Student: An exposed strand edge offers backbone hydrogen bonds, but its surroundings mix greasy and charged side chains. How does a binder satisfy both? My target is a GIY-YIG nuclease family protein from Alphaproteobacteria.

Target: MQAFLEELSEDEMRIIRCAPHPARWSAFAAAHGLNWNIVPFRAGGANAVPAEPGFYCFIVANTAAQLPLVLYPIYAGETGNLRQRYGNYLTDRNSARARRHVRKFLNVFWGEIAFAYATMDIAPPARLVIEKELNDALMPPYSLKDFSAEVKAKRGAWQ

Starting minibinder: NESDDEMLEPVLVIYKRYGKVYYINIFFYRTPSGKIRVNAYLTEVASGKLLGTYREILDKVDPDEMIELIILLFIKRIDELNQ

Backbone model:
Amino acid sequence: MQAFLEELSEDEMRIIRCAPHPARWSAFAAAHGLNWNIVPFRAGGANAVPAEPGFYCFIVANTAAQLPLVLYPIYAGETGNLRQRYGNYLTDRNSARARRHVRKFLNVFWGEIAFAYATMDIAPPARLVIEKELNDALMPPYSLKDFSAEVKAKRGAWQ
Amino acid sequence: NESDDEMLEPVLVIYKRYGKVYYINIFFYRTPSGKIRVNAYLTEVASGKLLGTYREILDKVDPDEMIELIILLFIKRIDELNQ
Repeated sequence: MQAFLEELSEDEMRIIRCAPHPARWSAFAAAHGLNWNIVPFRAGGANAVPAEPGFYCFIVANTAAQLPLVLYPIYAGETGNLRQRYGNYLTDRNSARARRHVRKFLNVFWGEIAFAYATMDIAPPARLVIEKELNDALMPPYSLKDFSAEVKAKRGAWQ
Repeated sequence: NESDDEMLEPVLVIYKRYGKVYYINIFFYRTPSGKIRVNAYLTEVASGKLLGTYREILDKVDPDEMIELIILLFIKRIDELNQ
């Protein structure tokens, strides 16, 4: 990378590569017929989200009209209450006590983030299993799991 | 005309400079003949204005090198527009 690019801060430049694991995503979609809904992530936005258990993904979308639409997953999770979780992330954006990687992506992409969610009323142990499968399928860059070997393998497959 | 190209790995670069936010969208496709099409777009986010494009078809590509090249090209364009 050019020396100039190496000097840019993460606040000046962010690079998002959409690298879902294709086989895992196909298997996930086939196994769990989730109905995804997308709303803006913004102050006052929690009421657009149902107070129900389910799964969510923070995404960034390219919105210029002349371009193909792509949804860039940056973080995914589960919750017993989607509305409450949405509101907690709004608080976390400005909280010194929030997990650092969460506060970072909420602030770096502020104004560009949408909240994708799908309801599923199942017990917490089953939701945690599905959450793991979702993360393995989407490989979000702000997950705590290191996906770099899997991302490299996917890129090599199309070279 | 509809493209038979297969989208491979889309990339979004978010760049903040001159009090503005820019998107650099880079799309990699495989053509039916097996080549790599690279289409990239520079957009000023607040206005939606398209400020530049990059289009090539190559036999093979190193994605990391191509992304760096396109970023540097579009940063030069942004600097020129803000002189």

Tutor: This binder pairs its first strand with that edge and lays a helix alongside. Every structure and binding effect here is a computed judgment, not a measurement.

Student: Binder Val13 touches target Met13 and Ile15, and binder Asn25 touches target Leu67. Is p.Val13Asp with p.Asn25Ile worth pursuing?

Tutor: No, predicted binding is far worse, with no reliable pose. Burying a charge against greasy residues may be costly, but either swap could be responsible.

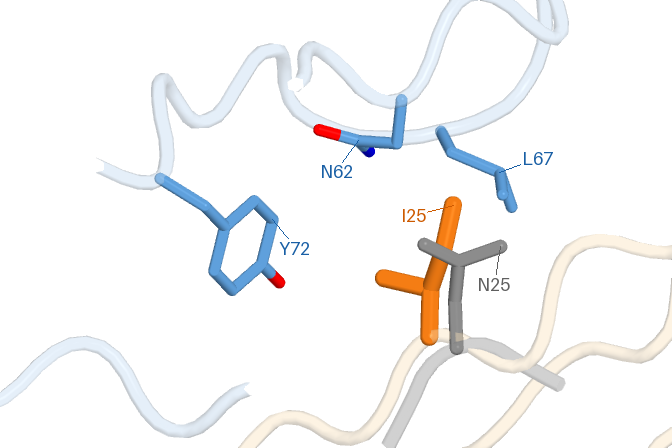
p.Asn25Ile overlaid on the earlier pose near target Asn62, Leu67 and Tyr72, with the old side chain gray, the new orange and the target blue. Here and below, any dashes link polar atoms that lie close in one sampled model; the discussion ignores those that don't recur across predictions.

Student: How does p.Val13Leu change binding alongside p.Tyr41Asp, where the binder's tyrosine meets target Leu67?

Tutor: It sharply erodes predicted binding, and the pose is again uncertain. Leucine may fit poorly, or aspartate may spoil a greasy contact.

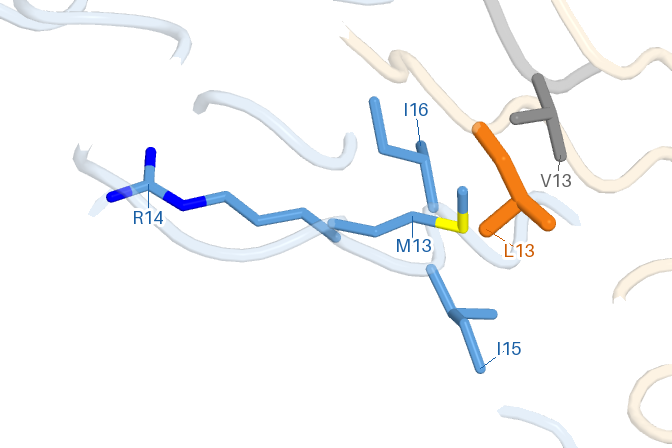
p.Val13Leu near target Met13, Arg14, Ile15 and Ile16.

Student: Binder loop residue Val61 touches target Trp158, and helix residue Glu68 touches target Leu5. Does p.Val61Leu with p.Glu68Trp destabilize the association?

Tutor: No, modelled stability is about the same, so neither stays. Leucine keeps its contact and tryptophan adds target Met1, Met13 and Ile15, apparently without net benefit.

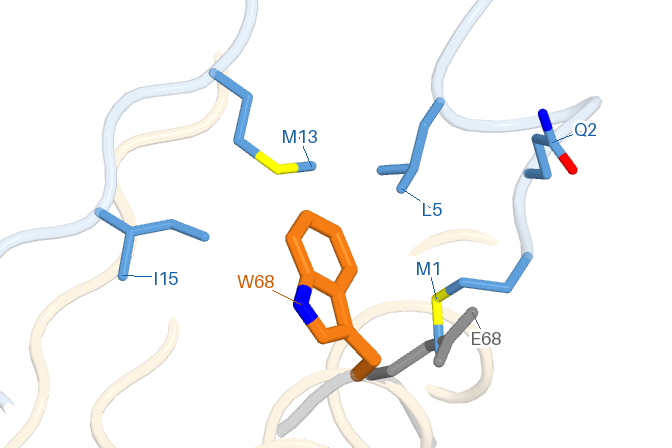
p.Glu68Trp near target Met1, Leu5, Met13 and Ile15.

Student: Binder Pro10 bonds to target Cys18's backbone and touches Val70 and Tyr72. Is p.Pro10Leu worthwhile?

Tutor: Yes, it is predicted to bind better, becoming the best design so far. Leucine keeps the backbone bond and Tyr72 contact, while binder Asn25 gains a hydrogen bond to target Tyr72. Leucine probably suits a strand better than proline does.

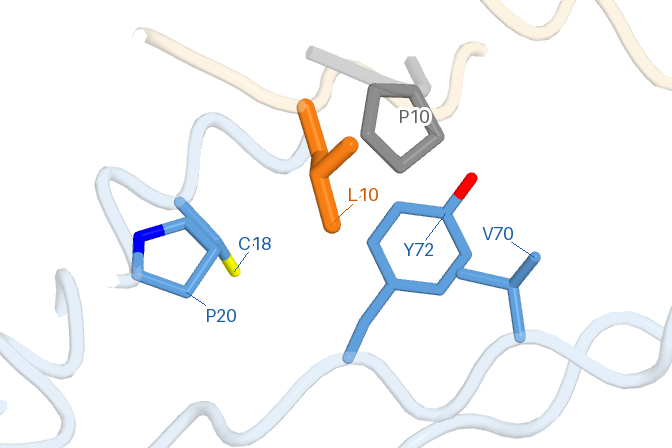
p.Pro10Leu near target Cys18, Val70 and Tyr72.

Student: Ile75, on the binder's helix, grazes target Phe4, Leu5 and Met13. What does p.Ile75Trp do?

Tutor: It erodes predicted binding. Tryptophan rests on target Met13, but binder Glu68 and Leu72 lose contacts, suggesting that its bulk shifts the helix.

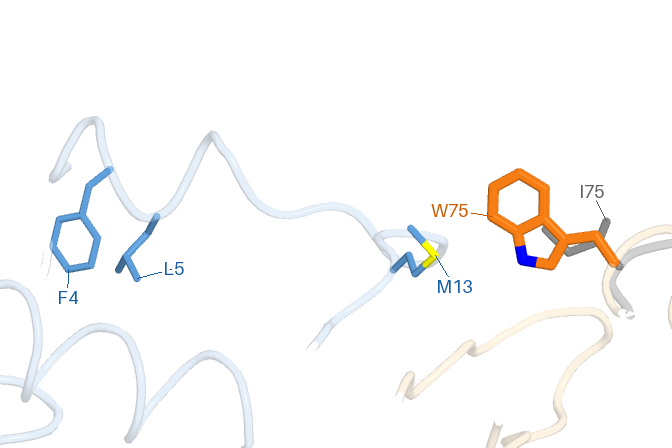
p.Ile75Trp near target Phe4, Leu5 and Met13.

Student: Binder Asn25 hydrogen-bonds to target Asn62 and Tyr72, and binder Leu72 touches target Met1, Phe4 and Leu5. Does p.Asn25Phe with p.Leu72Phe loosen the complex?

Tutor: Yes, the modelled association is less stable. Phe25 lies against target Asn62, Ala64, Leu67 and Tyr72 without hydrogen bonds, and Phe72 retains only target Phe4. Either loss could matter.

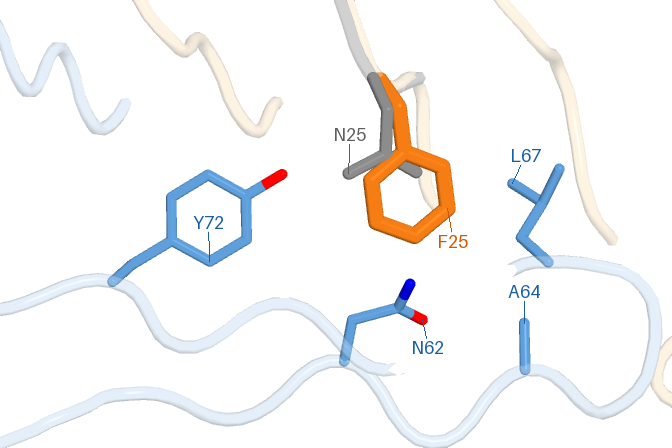
p.Asn25Phe near target Asn62, Ala64, Leu67 and Tyr72.

Student: Is p.Asn25Val promising with p.Leu50Ile, where the binder's leucine touches target Gln66?

Tutor: No, predicted binding is worse. Ile50 adds a backbone hydrogen bond to target Gln66 and contact with Leu67, but valine only brushes asparagine's partners. The missing bonds at binder position 25 are again suspects.

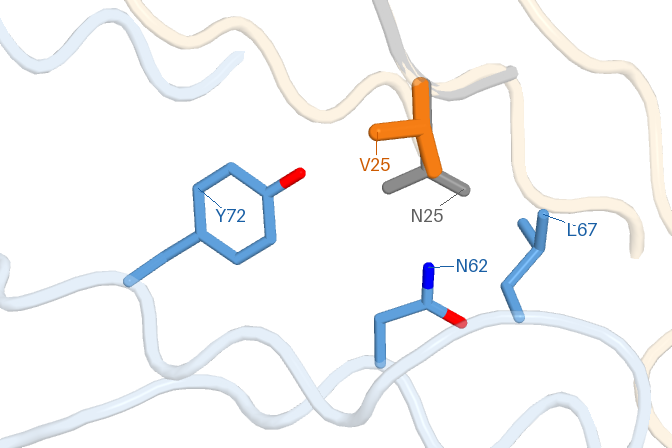
p.Asn25Val near target Asn62, Leu67 and Tyr72.

Student: Binder loop residue Tyr18 has no lasting target contact. Binder Glu68 touches target Met1, Gln2 and Leu5, bonding to Gln2's backbone. What about p.Tyr18Asn with p.Glu68Lys?

Tutor: They boost predicted binding, and both carry forward. Asn18 makes no stable contact and Lys68 only grazes the target, though binder Arg30 gains a bond to target Ala157's backbone. The contacts offer no clear explanation.

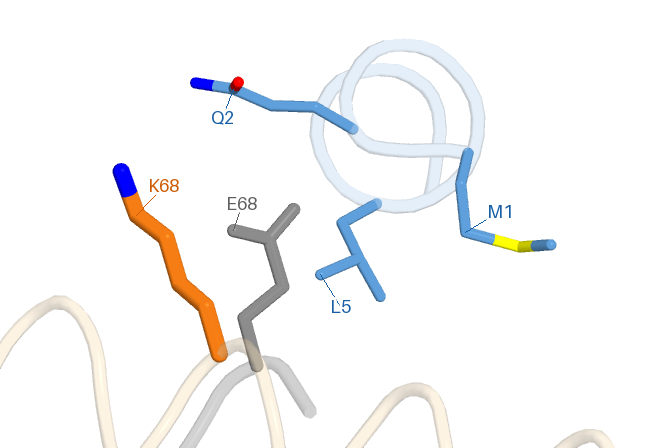
p.Glu68Lys near target Met1, Gln2 and Leu5.

Student: Binder Asp64 forms a salt bridge with target Arg17, while binder Lys68 skims target Gln2 and Leu5. Does p.Asp64Trp with p.Lys68Tyr weaken the association?

Tutor: Yes, computed stability falls. Tryptophan meets target Ile15 and Arg17, and tyrosine meets Leu5, but this packing may not repay the lost charge pair.

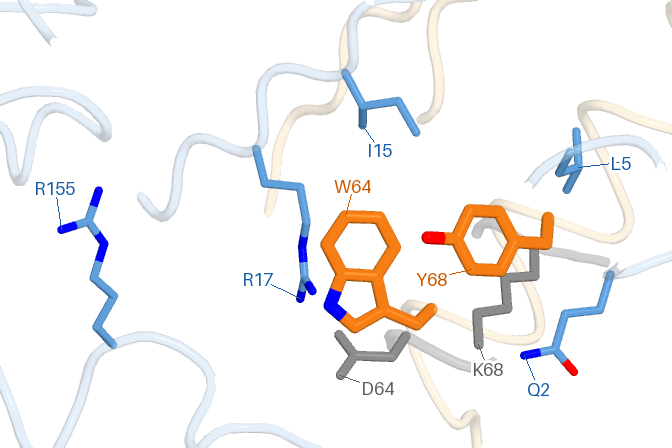
p.Lys68Tyr and p.Asp64Trp near target Leu5, Ile15 and Arg17.

Student: Binder Ile14 pairs with target Arg14's backbone and touches Glu112, while binder Ile71 rests on target Met13. Is p.Ile14Met with p.Ile71Ala worth keeping?

Tutor: No, predicted binding is far worse. Methionine keeps those contacts and adds target Phe109, whereas alanine loses Met13 and scarcely reaches Leu5. A cavity under the helix is plausible, though neither swap is isolated.

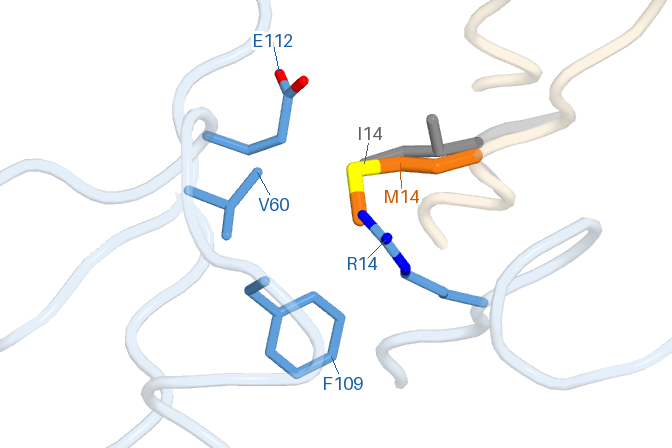
p.Ile14Met near target Arg14, Phe109 and Glu112.

Student: Binder Arg17 brushes target Phe4, and binder Asn25 still bonds to target Asn62 and Tyr72. How do p.Arg17Lys and p.Asn25Asp affect binding?

Tutor: They boost it in the prediction, giving the best design so far. Lys17 has no persistent contact, aspartate keeps both hydrogen bonds, and binder Lys16 gains a salt bridge with target Glu112. A charged acceptor may strengthen those bonds, but the credit could belong to either swap.

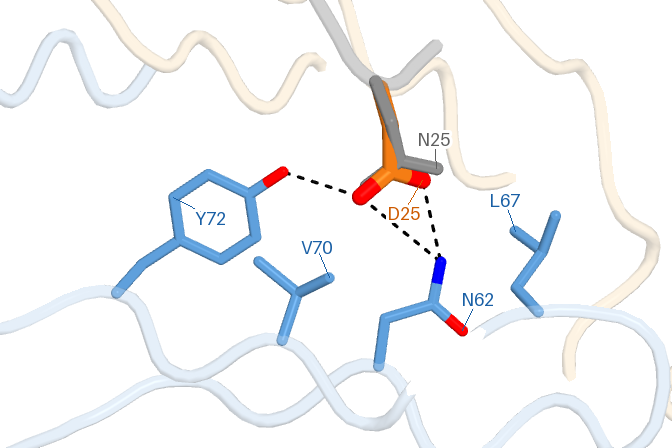
p.Asn25Asp near target Asn62 and Tyr72.

Student: Binder Leu10 pairs with target Cys18 and touches Tyr72. Does p.Leu10Ile destabilize the complex?

Tutor: No, predicted stability barely changes, and leucine stays. Isoleucine keeps both interactions and also touches target Pro20, so either greasy side chain seems to serve.

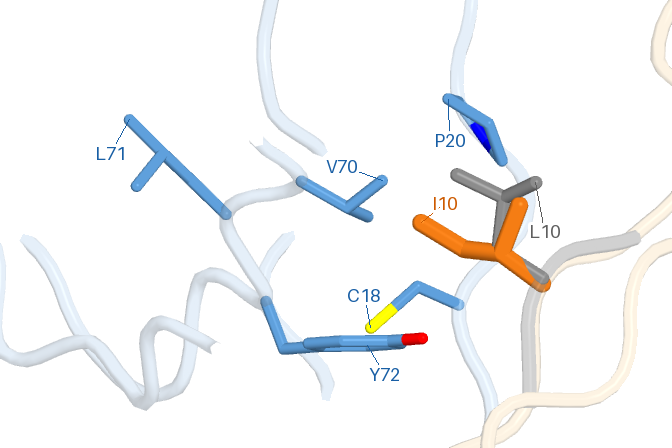
p.Leu10Ile near target Cys18, Pro20 and Tyr72.

Student: Binder Ile14 lies against target Glu112, and binder Lys68 now touches target Met1 and Phe4. Is p.Ile14Asp with p.Lys68Trp worth pursuing?

Tutor: No, modelled binding is far worse. Tryptophan reaches target Leu5, Met13 and Ile15. Aspartate keeps the backbone pairing but sits near target Glu112, which loses its bridge to binder Lys16. Repulsion is the likelier cause, since an earlier mutant tolerates Trp68.

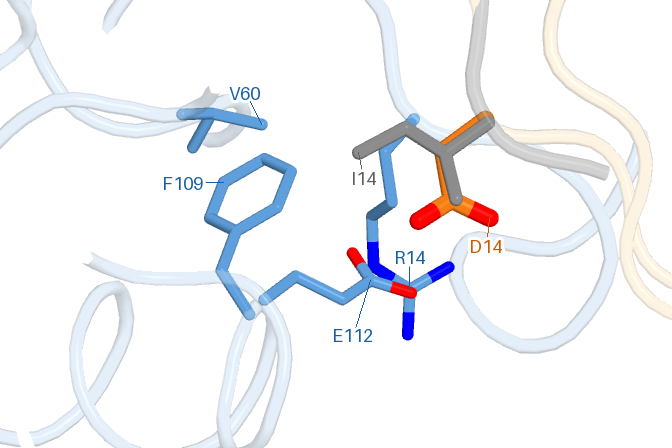
p.Ile14Asp near target Arg14 and Glu112.

Student: Binder Val21 grazes target Glu112, and binder Ile75 rests on target Met13. What do p.Val21Thr and p.Ile75Lys do?

Tutor: They improve predicted binding, and both are kept. Threonine still hardly touches the target, Lys75 meets target Leu8, and binder Lys17 gains a salt bridge with target Asp11. Lysine's flexible stem may pack where tryptophan is too bulky, though its own contribution is unresolved.

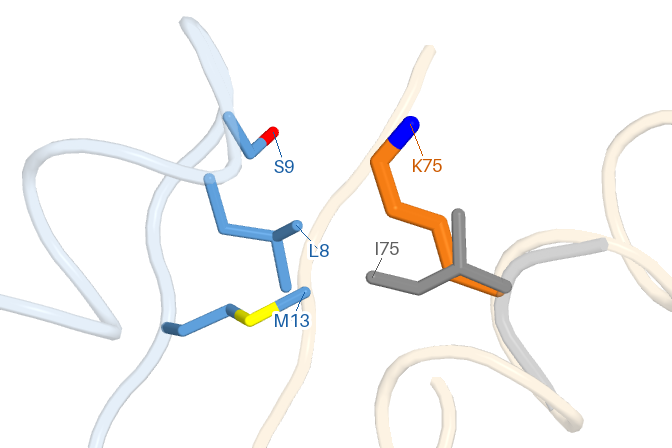
p.Ile75Lys near target Leu8 and Met13.

Student: Binder Ile14 now contacts target Val60, Phe109 and Glu112, and binder Ile36 touches target Trp158. Does p.Ile14Glu with p.Ile36Ser make the association less stable?

Tutor: Yes, much less, by prediction. Serine still touches target Trp158. Glutamate forms a salt bridge with target Arg14 but gives up the greasy packing and approaches Glu112. As with aspartate, an acid seems misplaced here, although the other swap may contribute.

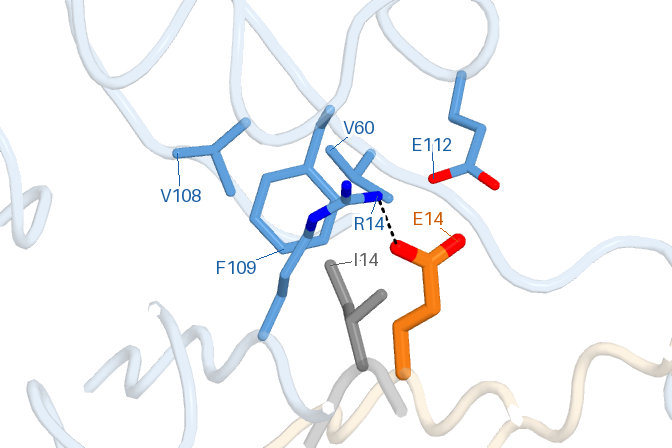
p.Ile14Glu near target Arg14, Val60, Phe109 and Glu112.

Student: Which design comes out best overall?

Tutor: The one carrying p.Pro10Leu, p.Arg17Lys, p.Tyr18Asn, p.Val21Thr, p.Asn25Asp, p.Glu68Lys and p.Ile75Lys. It is predicted to bind far better than the start, with a confidently modelled interface.

Final sequence: NESDDEMLELVLVIYKKNGKTYYIDIFFYRTPSGKIRVNAYLTEVASGKLLGTYREILDKVDPDEMIKLIILLFKKRIDELNQ

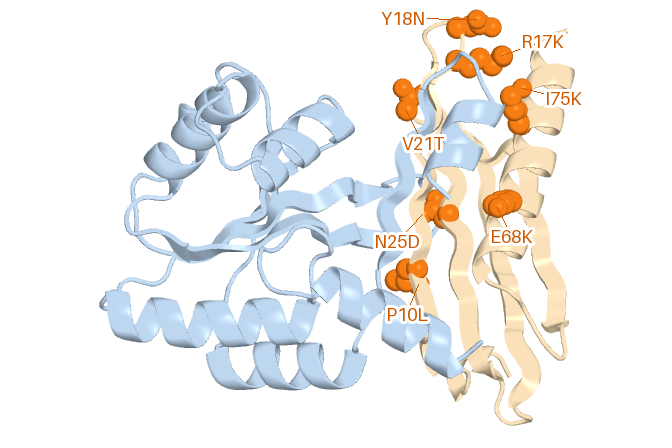
The final complex, with the target pale blue, the binder pale orange and side chains changed from the start as orange spheres.

Student: So what does this target want?

Tutor: The predictions favor a strand whose positions 10, 12, 14 and 16 pair with target Cys18, Ile16, Arg14 and Glu12. They favor leucine or isoleucine at binder position 10, and retaining binder Val13, Ile14 and Ile71 against the greasy patches. Binder Phe28, Ile36 and Pro63 pack around target Trp158.

Polar groups do well with matching partners: binder Asp25 with target Asn62 and Tyr72, binder Glu9 and Asp64 with target Arg17, and binder Lys16 and Lys17 with target Glu112 and Asp11.

The predictions discourage tryptophan at binder position 75 and, more tentatively because those swaps come in pairs, acids at 13, 14 or 41, greasy residues at 25 or 64, and shrinking 71. Extra contact alone does not ensure better predicted binding.